The starting design is a 118-residue nanobody that sits against a DUF4279 domain-containing protein from Betaproteobacteria, mainly through CDR3. All structures and outcomes here come from computed predictions of the interface, not from measurements of binding.

Target sequence: MSCILRVSGESLNVDSLLSEFQLEADRSWKKGEPRTLKGKLYTDSGANFVASGADLDEFNRQVNEATKYLEINAPVISEIVKFPGIQDAVLDFGVSLKEGYVTQFAYLPPKLIQLAASAGIGIEISHYACGNDDGEDS

Starting design: QWQLVESGGGLVQAGGSLRLSCTASGFKVSIALSGWYRQTAGNEREWVAFIDSAGSTEYADSVKGRFTISRDNAKNTVYLQMNSLKPEDTAVYYCATEYKYHGWYISWGQGTPVTVSS

Folding the sequences together gives this model.
């Protein structure tokens, strides 16, 4: 999974969010739960929804699948973004940085941008320096 | 599904040695923070050791000098070498990892029991 719709907020009741909407979450977290092994806690609550299961080196496939995901789910996503306690809503693309490349391009088509803006969500690209350099699968 | 599988636990005499292994699937230990915890009946889990993505290690005072945490990135495995074992090292040992990938994930193994007899 490499493209995630992430919603979160400091005052969000994530159980209420997930019970009200039929959109299936990949994972969720609650304020005060362990975030890190060294004892940091979540300062917010939130949920991740999978917009594309394409790999970190399949950016164009991520874009195509995420665009369809937004088209299909636009009404429910718009309502989720408005749900009490939501402070952040982000479509997060994962991109592996390939060894030996001088540049890598990530083109965001106008249709994807328009769908994200209409739903009230931002776009984030997360770069992973070691995401696929030793052949590990996810 | 991300998984951690511990192995290497068992019964050992005081003064002996044991090596615990923790093999990860679904994510790379090379970019994770990995650690070992242990738990005795009626107590909270006690931190034992950490190894971070850079290979830096940390140890609880009670095991420092006797235990060594290490990592084999090719086998996607974290180890705990336990030397000079004492009866008070008897516990269930848990592997844990912290992995940042579209947020934070913490994974725990099911535990491997270690008994140190006198």

Numbering is sequential along each chain, with no antibody scheme, and residues belong to the binder unless marked as the target's. L33, F50, A96, E98, I106 and W108 gather around L37 in a target loop, while E58 forms a salt bridge with neighbouring target K38. Y101 lies against target M1, L56 and Y128, H102 reaches the target's strands, and Y105 rests on target R27.

The first trial, F50M+T97P, weakens the modelled interaction. In the parent, meaning the best design so far, F50 of CDR2 covers target L37 and K38, and T97 grazes the same leucine. The variant cannot be placed reliably, but methionine may fit less well than a flat ring, or proline may distort the base of CDR3.

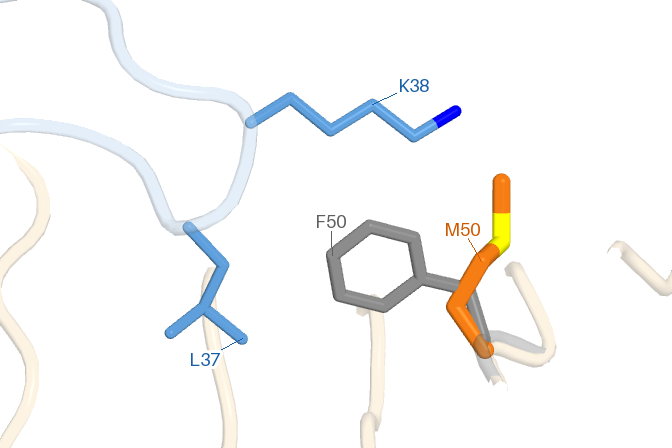
F50M, overlaid on the parent's pose, near target L37 and K38, with the old side chain gray, the new one orange and target residues blue. The close-ups each come from a single predicted structure, whose polar contacts are dashed; the text counts only contacts that most of the models share.

K28N+I106Q has a negative predicted effect. It removes the CDR1 charge that pairs with target D133 and puts a polar amide where isoleucine lay along target P34 to L37. With no dependable pose, either loss could be responsible.

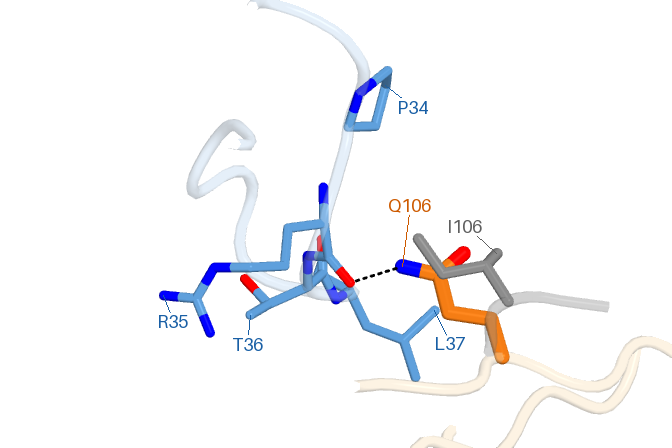
I106Q beside target P34, R35, T36 and L37.

With Y105R+I106Y, the modelled interaction gets weaker. These CDR3 neighbours originally contact target R27 and the target's P34 to L37 loop, respectively. Their new contacts are uncertain; tyrosine may be too bulky at 106, though this trial cannot separate the two mutations.

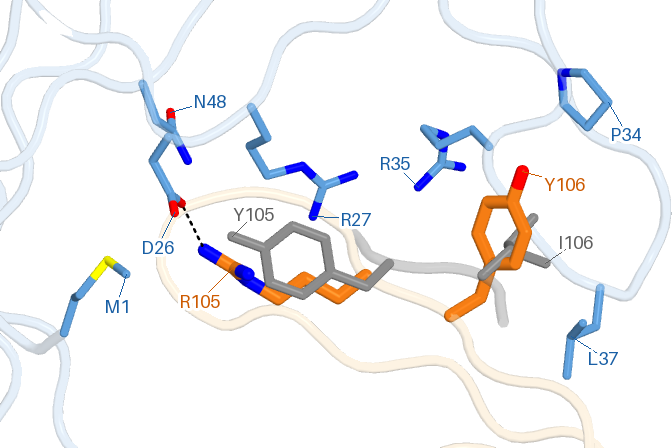
Y105R+I106Y with target D26, R27, P34, R35 and L37.

For E98R+Y101I, the predicted effect is strongly negative. In the parent, E98 hydrogen-bonds to the backbone of target L37, and Y101 to that of target M1. Reversing one side chain's charge and removing the other's ring could disturb both sites, although no trustworthy pose shows how.

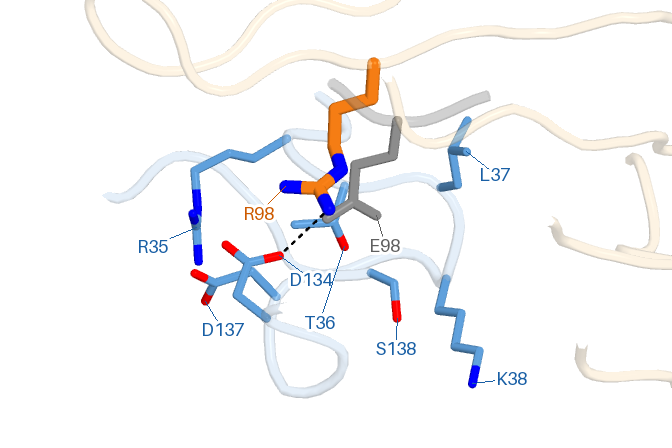
E98R near target R35, T36, L37 and K38.

F50M+H102D makes the modelled interaction much weaker. The parent's H102 fits against target S2, I4, D92 and F93, hydrogen-bonding to that aspartate. The variant's placement is unresolved, but a second carboxylate there would plausibly be repelled, adding to any cost of losing the F50 ring.

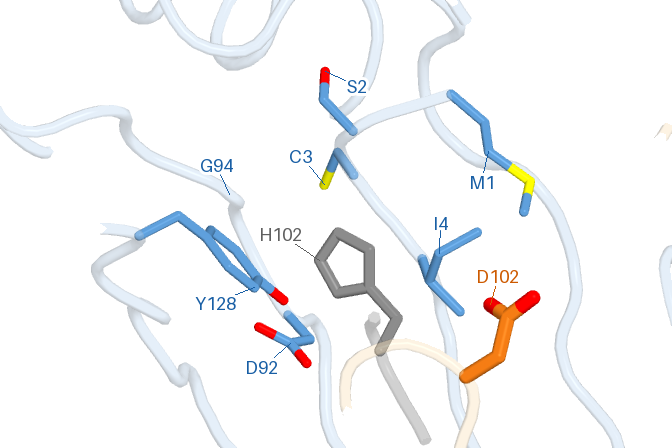
H102D, overlaid on the parent's pose, near target S2, I4 and D92.

S30H+Y105E leaves the modelled interaction about unchanged. Position 30 in CDR1 makes no lasting contact with either side chain. E105 gains a salt bridge with target R27, and the pose shifts: the H102 backbone also bonds to that arginine, while I106 leaves target P34. These gains and losses may cancel, and the parent is kept.

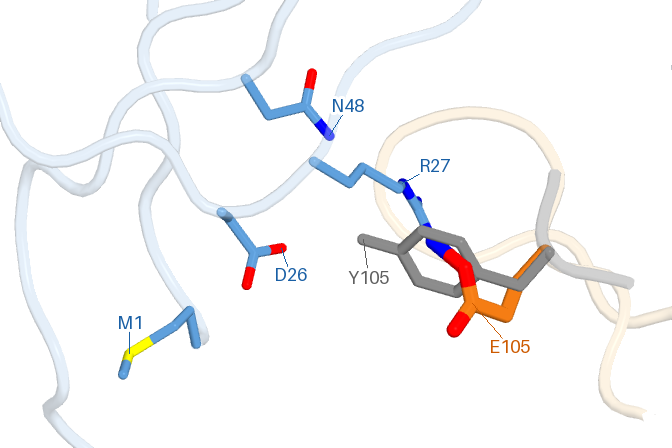
Y105E with target D26, R27 and N48.

The predicted effect of S30Y+F50V is negative. S30 has no stable contact to lose, whereas valine is probably too short to replace the ring over target L37 and K38. That reading fits both F50M trials, but the new geometry is uncertain and Y30 may also contribute.

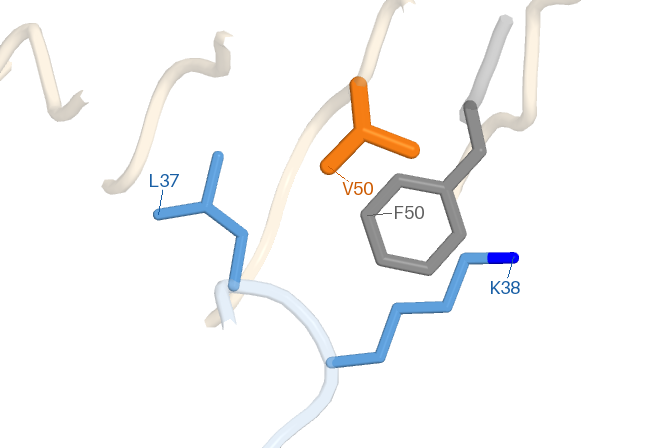
F50V beside target L37 and K38.

K100M+H102Y is roughly neutral in its predicted effect and is not adopted. Position 100 loses a marginal contact with target Y128. Y102 still touches target S2 and keeps the backbone bond to target Y128, but histidine's other contacts go, and Y101 releases target M1. The contacts do not explain why this costs so little.

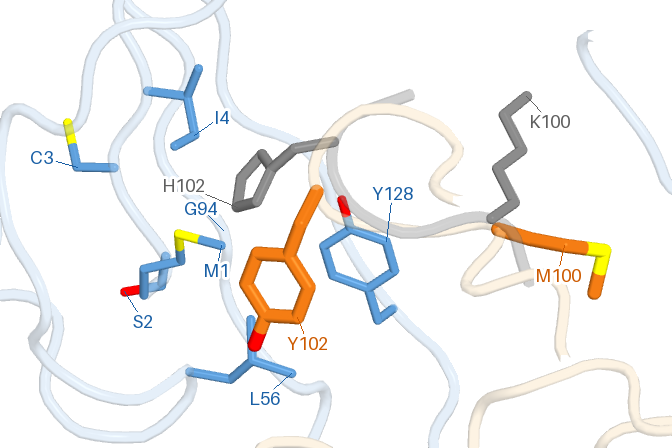
K100M+H102Y with target M1, S2, I4 and Y128.

After K28V+T97M, the modelled interaction is much the same, so the parent stays. The salt bridge to target D133 disappears, H102 loses its packing against target S2, and M97, like threonine, only brushes target L37. The K28 salt bridge therefore appears dispensable.

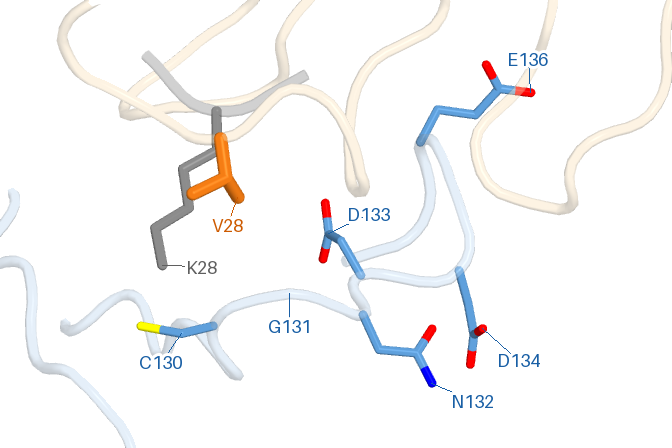
K28V near target C130, D133 and D134.

A96I+H102M gives a weaker modelled interaction. A96 sits against target L37, where a larger, branched residue may crowd the fit, and methionine lacks the ring that histidine and tyrosine both offer the target's strands. Neither idea can be checked without a reliable pose.

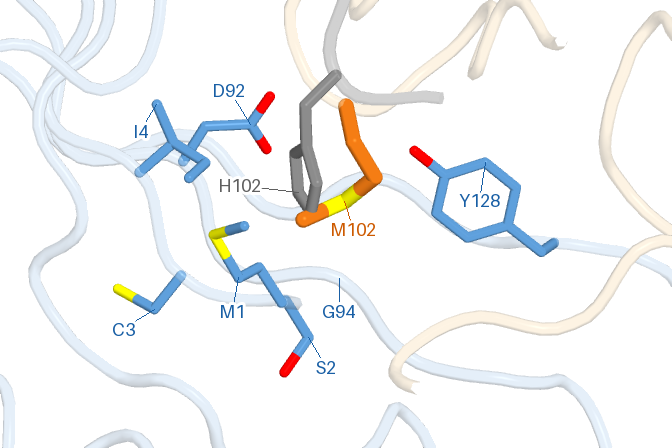
H102M among target S2, I4, D92 and Y128.

With S30T+Y105R, the modelled interaction gets much stronger, and this variant becomes the parent. T30 makes no persistent contact. R105 still lies against target R27, despite their like charges, and adds a salt bridge with target D26, while W104 loses contact with target T36. The new bridge is the likeliest explanation, though it is not isolated from S30T. In hindsight, I106Y looks the more probable cause of the decline with Y105R+I106Y.

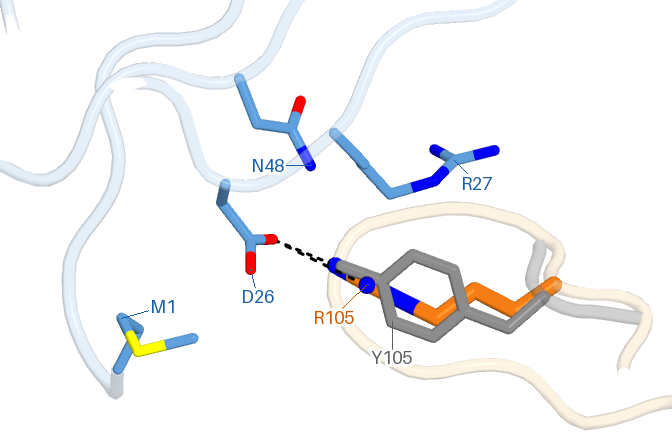
Y105R with target D26, R27 and N48.

E98W+R105D has a strongly negative predicted effect. Aspartate would put a negative charge near target D26, in place of its salt-bridge partner, and bulky tryptophan replaces the glutamate fitted against target T36 and L37. Both are plausible costs, but the complex is no longer modelled with confidence.

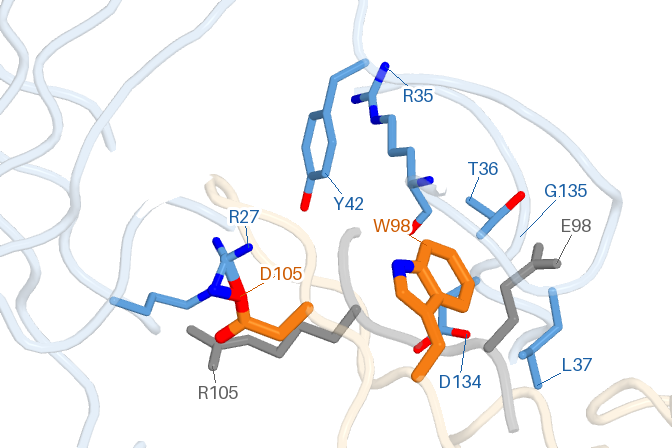
E98W+R105D with target R27, R35, T36 and L37.

A54D+E58D greatly weakens the modelled interaction. Of these CDR2 positions, only E58 has a steady partner in the parent, target K38. Aspartate keeps the charge but is one methylene shorter and may not reach. The pose is uncertain, and the added charge at 54 could also matter.

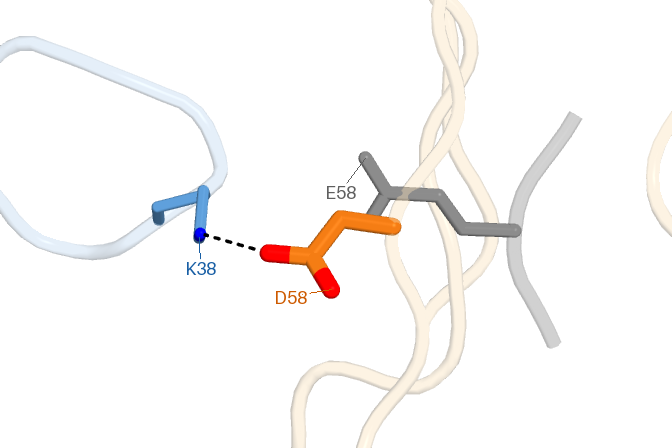
E58D beside target K38.

For W104V+R105Y, the predicted effect is negative. Although the pose shifts, V104 preserves the backbone hydrogen bonds to target R27 and Y42 and the packing against target R35. Y105 still touches target R27 but cannot form the salt bridge to target D26, which supports a role for that bridge.

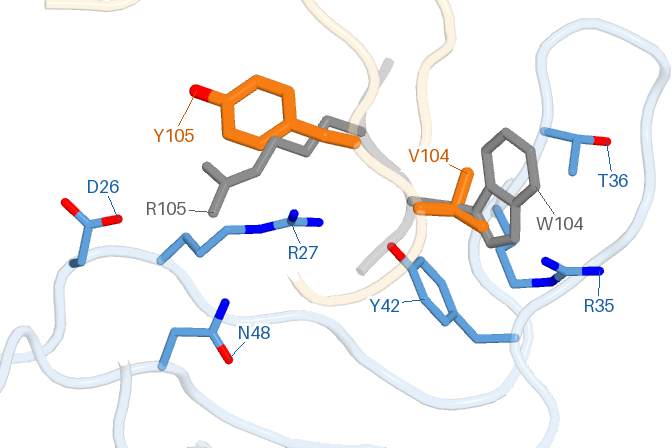
W104V+R105Y with target D26, R27, R35 and Y42.

Under A54N+E98M, the modelled interaction becomes far weaker. A54 has no regular contact, while methionine, though close to glutamate in size, cannot reproduce its hydrogen bond to the backbone of target L37. No reliable pose emerges, but losing that bond would fit all three E98 replacements.

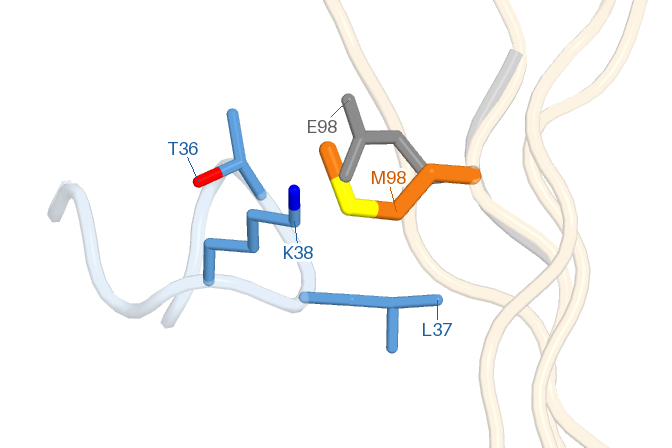
E98M, overlaid on the parent's pose, near target T36, L37 and K38.

L33I+Y101V produces a large negative predicted effect. L33 in CDR1 lies against target L37 and K38, and Y101 spans target L56 and Y128 while bonding to the backbone of target M1. The β-branched replacements may lack the shape or reach to fill these sites, though their placement is unknown.

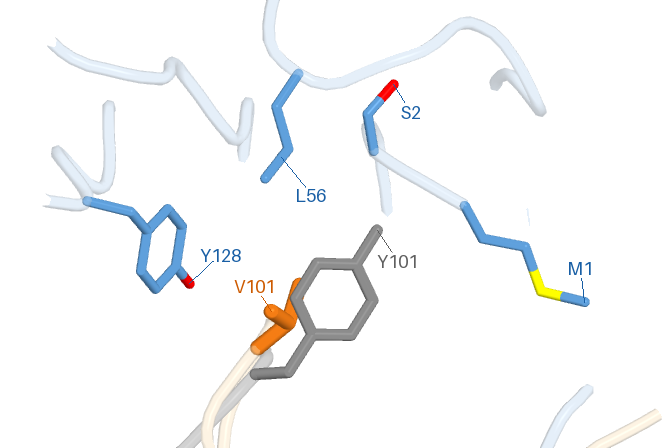
Y101V with target M1, L56 and Y128.

K100Y+Y101F has a positive predicted effect, and both mutations are carried forward. Y100 now packs against target Y128, which lysine only skimmed. F101 gives up the hydrogen bond to target M1 but packs against that residue, as well as target L56 and Y128. Broader aromatic packing may explain the gain, and the hydroxyl at 101 seems unnecessary.

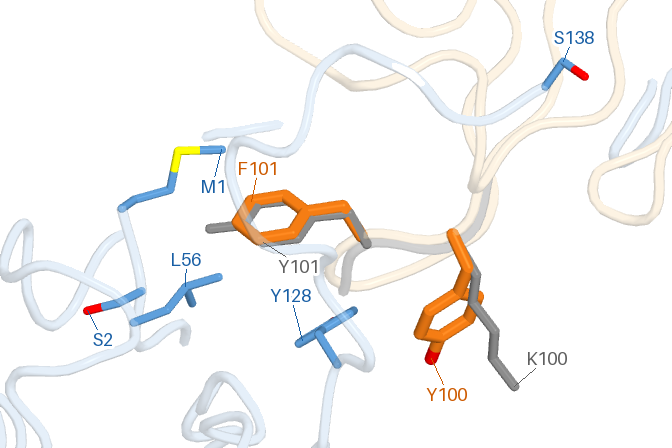
K100Y+Y101F with target M1, L56 and Y128.

Y100D+F101L leaves the modelled interaction much weaker. D100 scarcely reaches target Y128, and L101 keeps that contact but loses target M1 and L56. H102 regains packing against target S2, apparently too little to offset the loss of both rings.

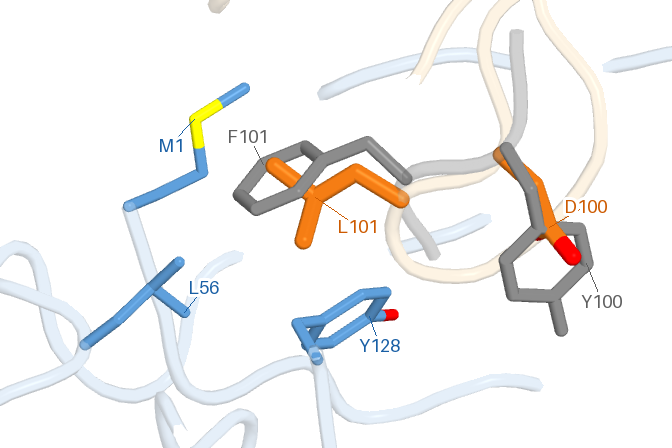
Y100D+F101L with target M1, L56 and Y128.

The best design overall carries S30T+K100Y+Y101F+Y105R. Its interface is confidently predicted, and its modelled interaction is much stronger than that of the starting design.

Final design: QWQLVESGGGLVQAGGSLRLSCTASGFKVTIALSGWYRQTAGNEREWVAFIDSAGSTEYADSVKGRFTISRDNAKNTVYLQMNSLKPEDTAVYYCATEYYFHGWRISWGQGTPVTVSS

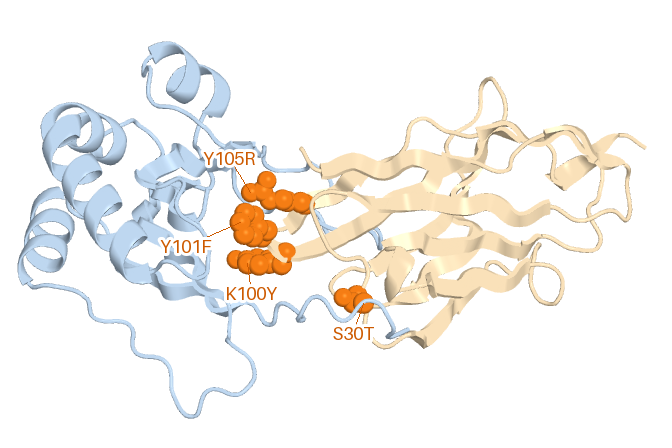
The final complex, with the target pale blue, the binder pale orange and side chains that differ from the start as orange spheres.

Because mutations came in pairs, the preferences of single positions remain inferences. The predictions favor a binder that surrounds target L37 with the hydrophobic L33, F50, I106 and W108 and a small A96. They also favor glutamates at 98 and 58, to meet the backbone of that loop and target K38. In CDR3, they prefer aromatic rings at 100 and 101 over the patch formed by target M1, L56 and Y128, histidine or tyrosine at 102, and arginine at 105 to reach target D26. K28 appears replaceable. The changes to avoid, on these predictions, are aliphatic replacements for the rings at 50 and 101, any loss of E98, a shorter acid at 58, glutamine or tyrosine at 106, and aspartate at 100, 102 or 105.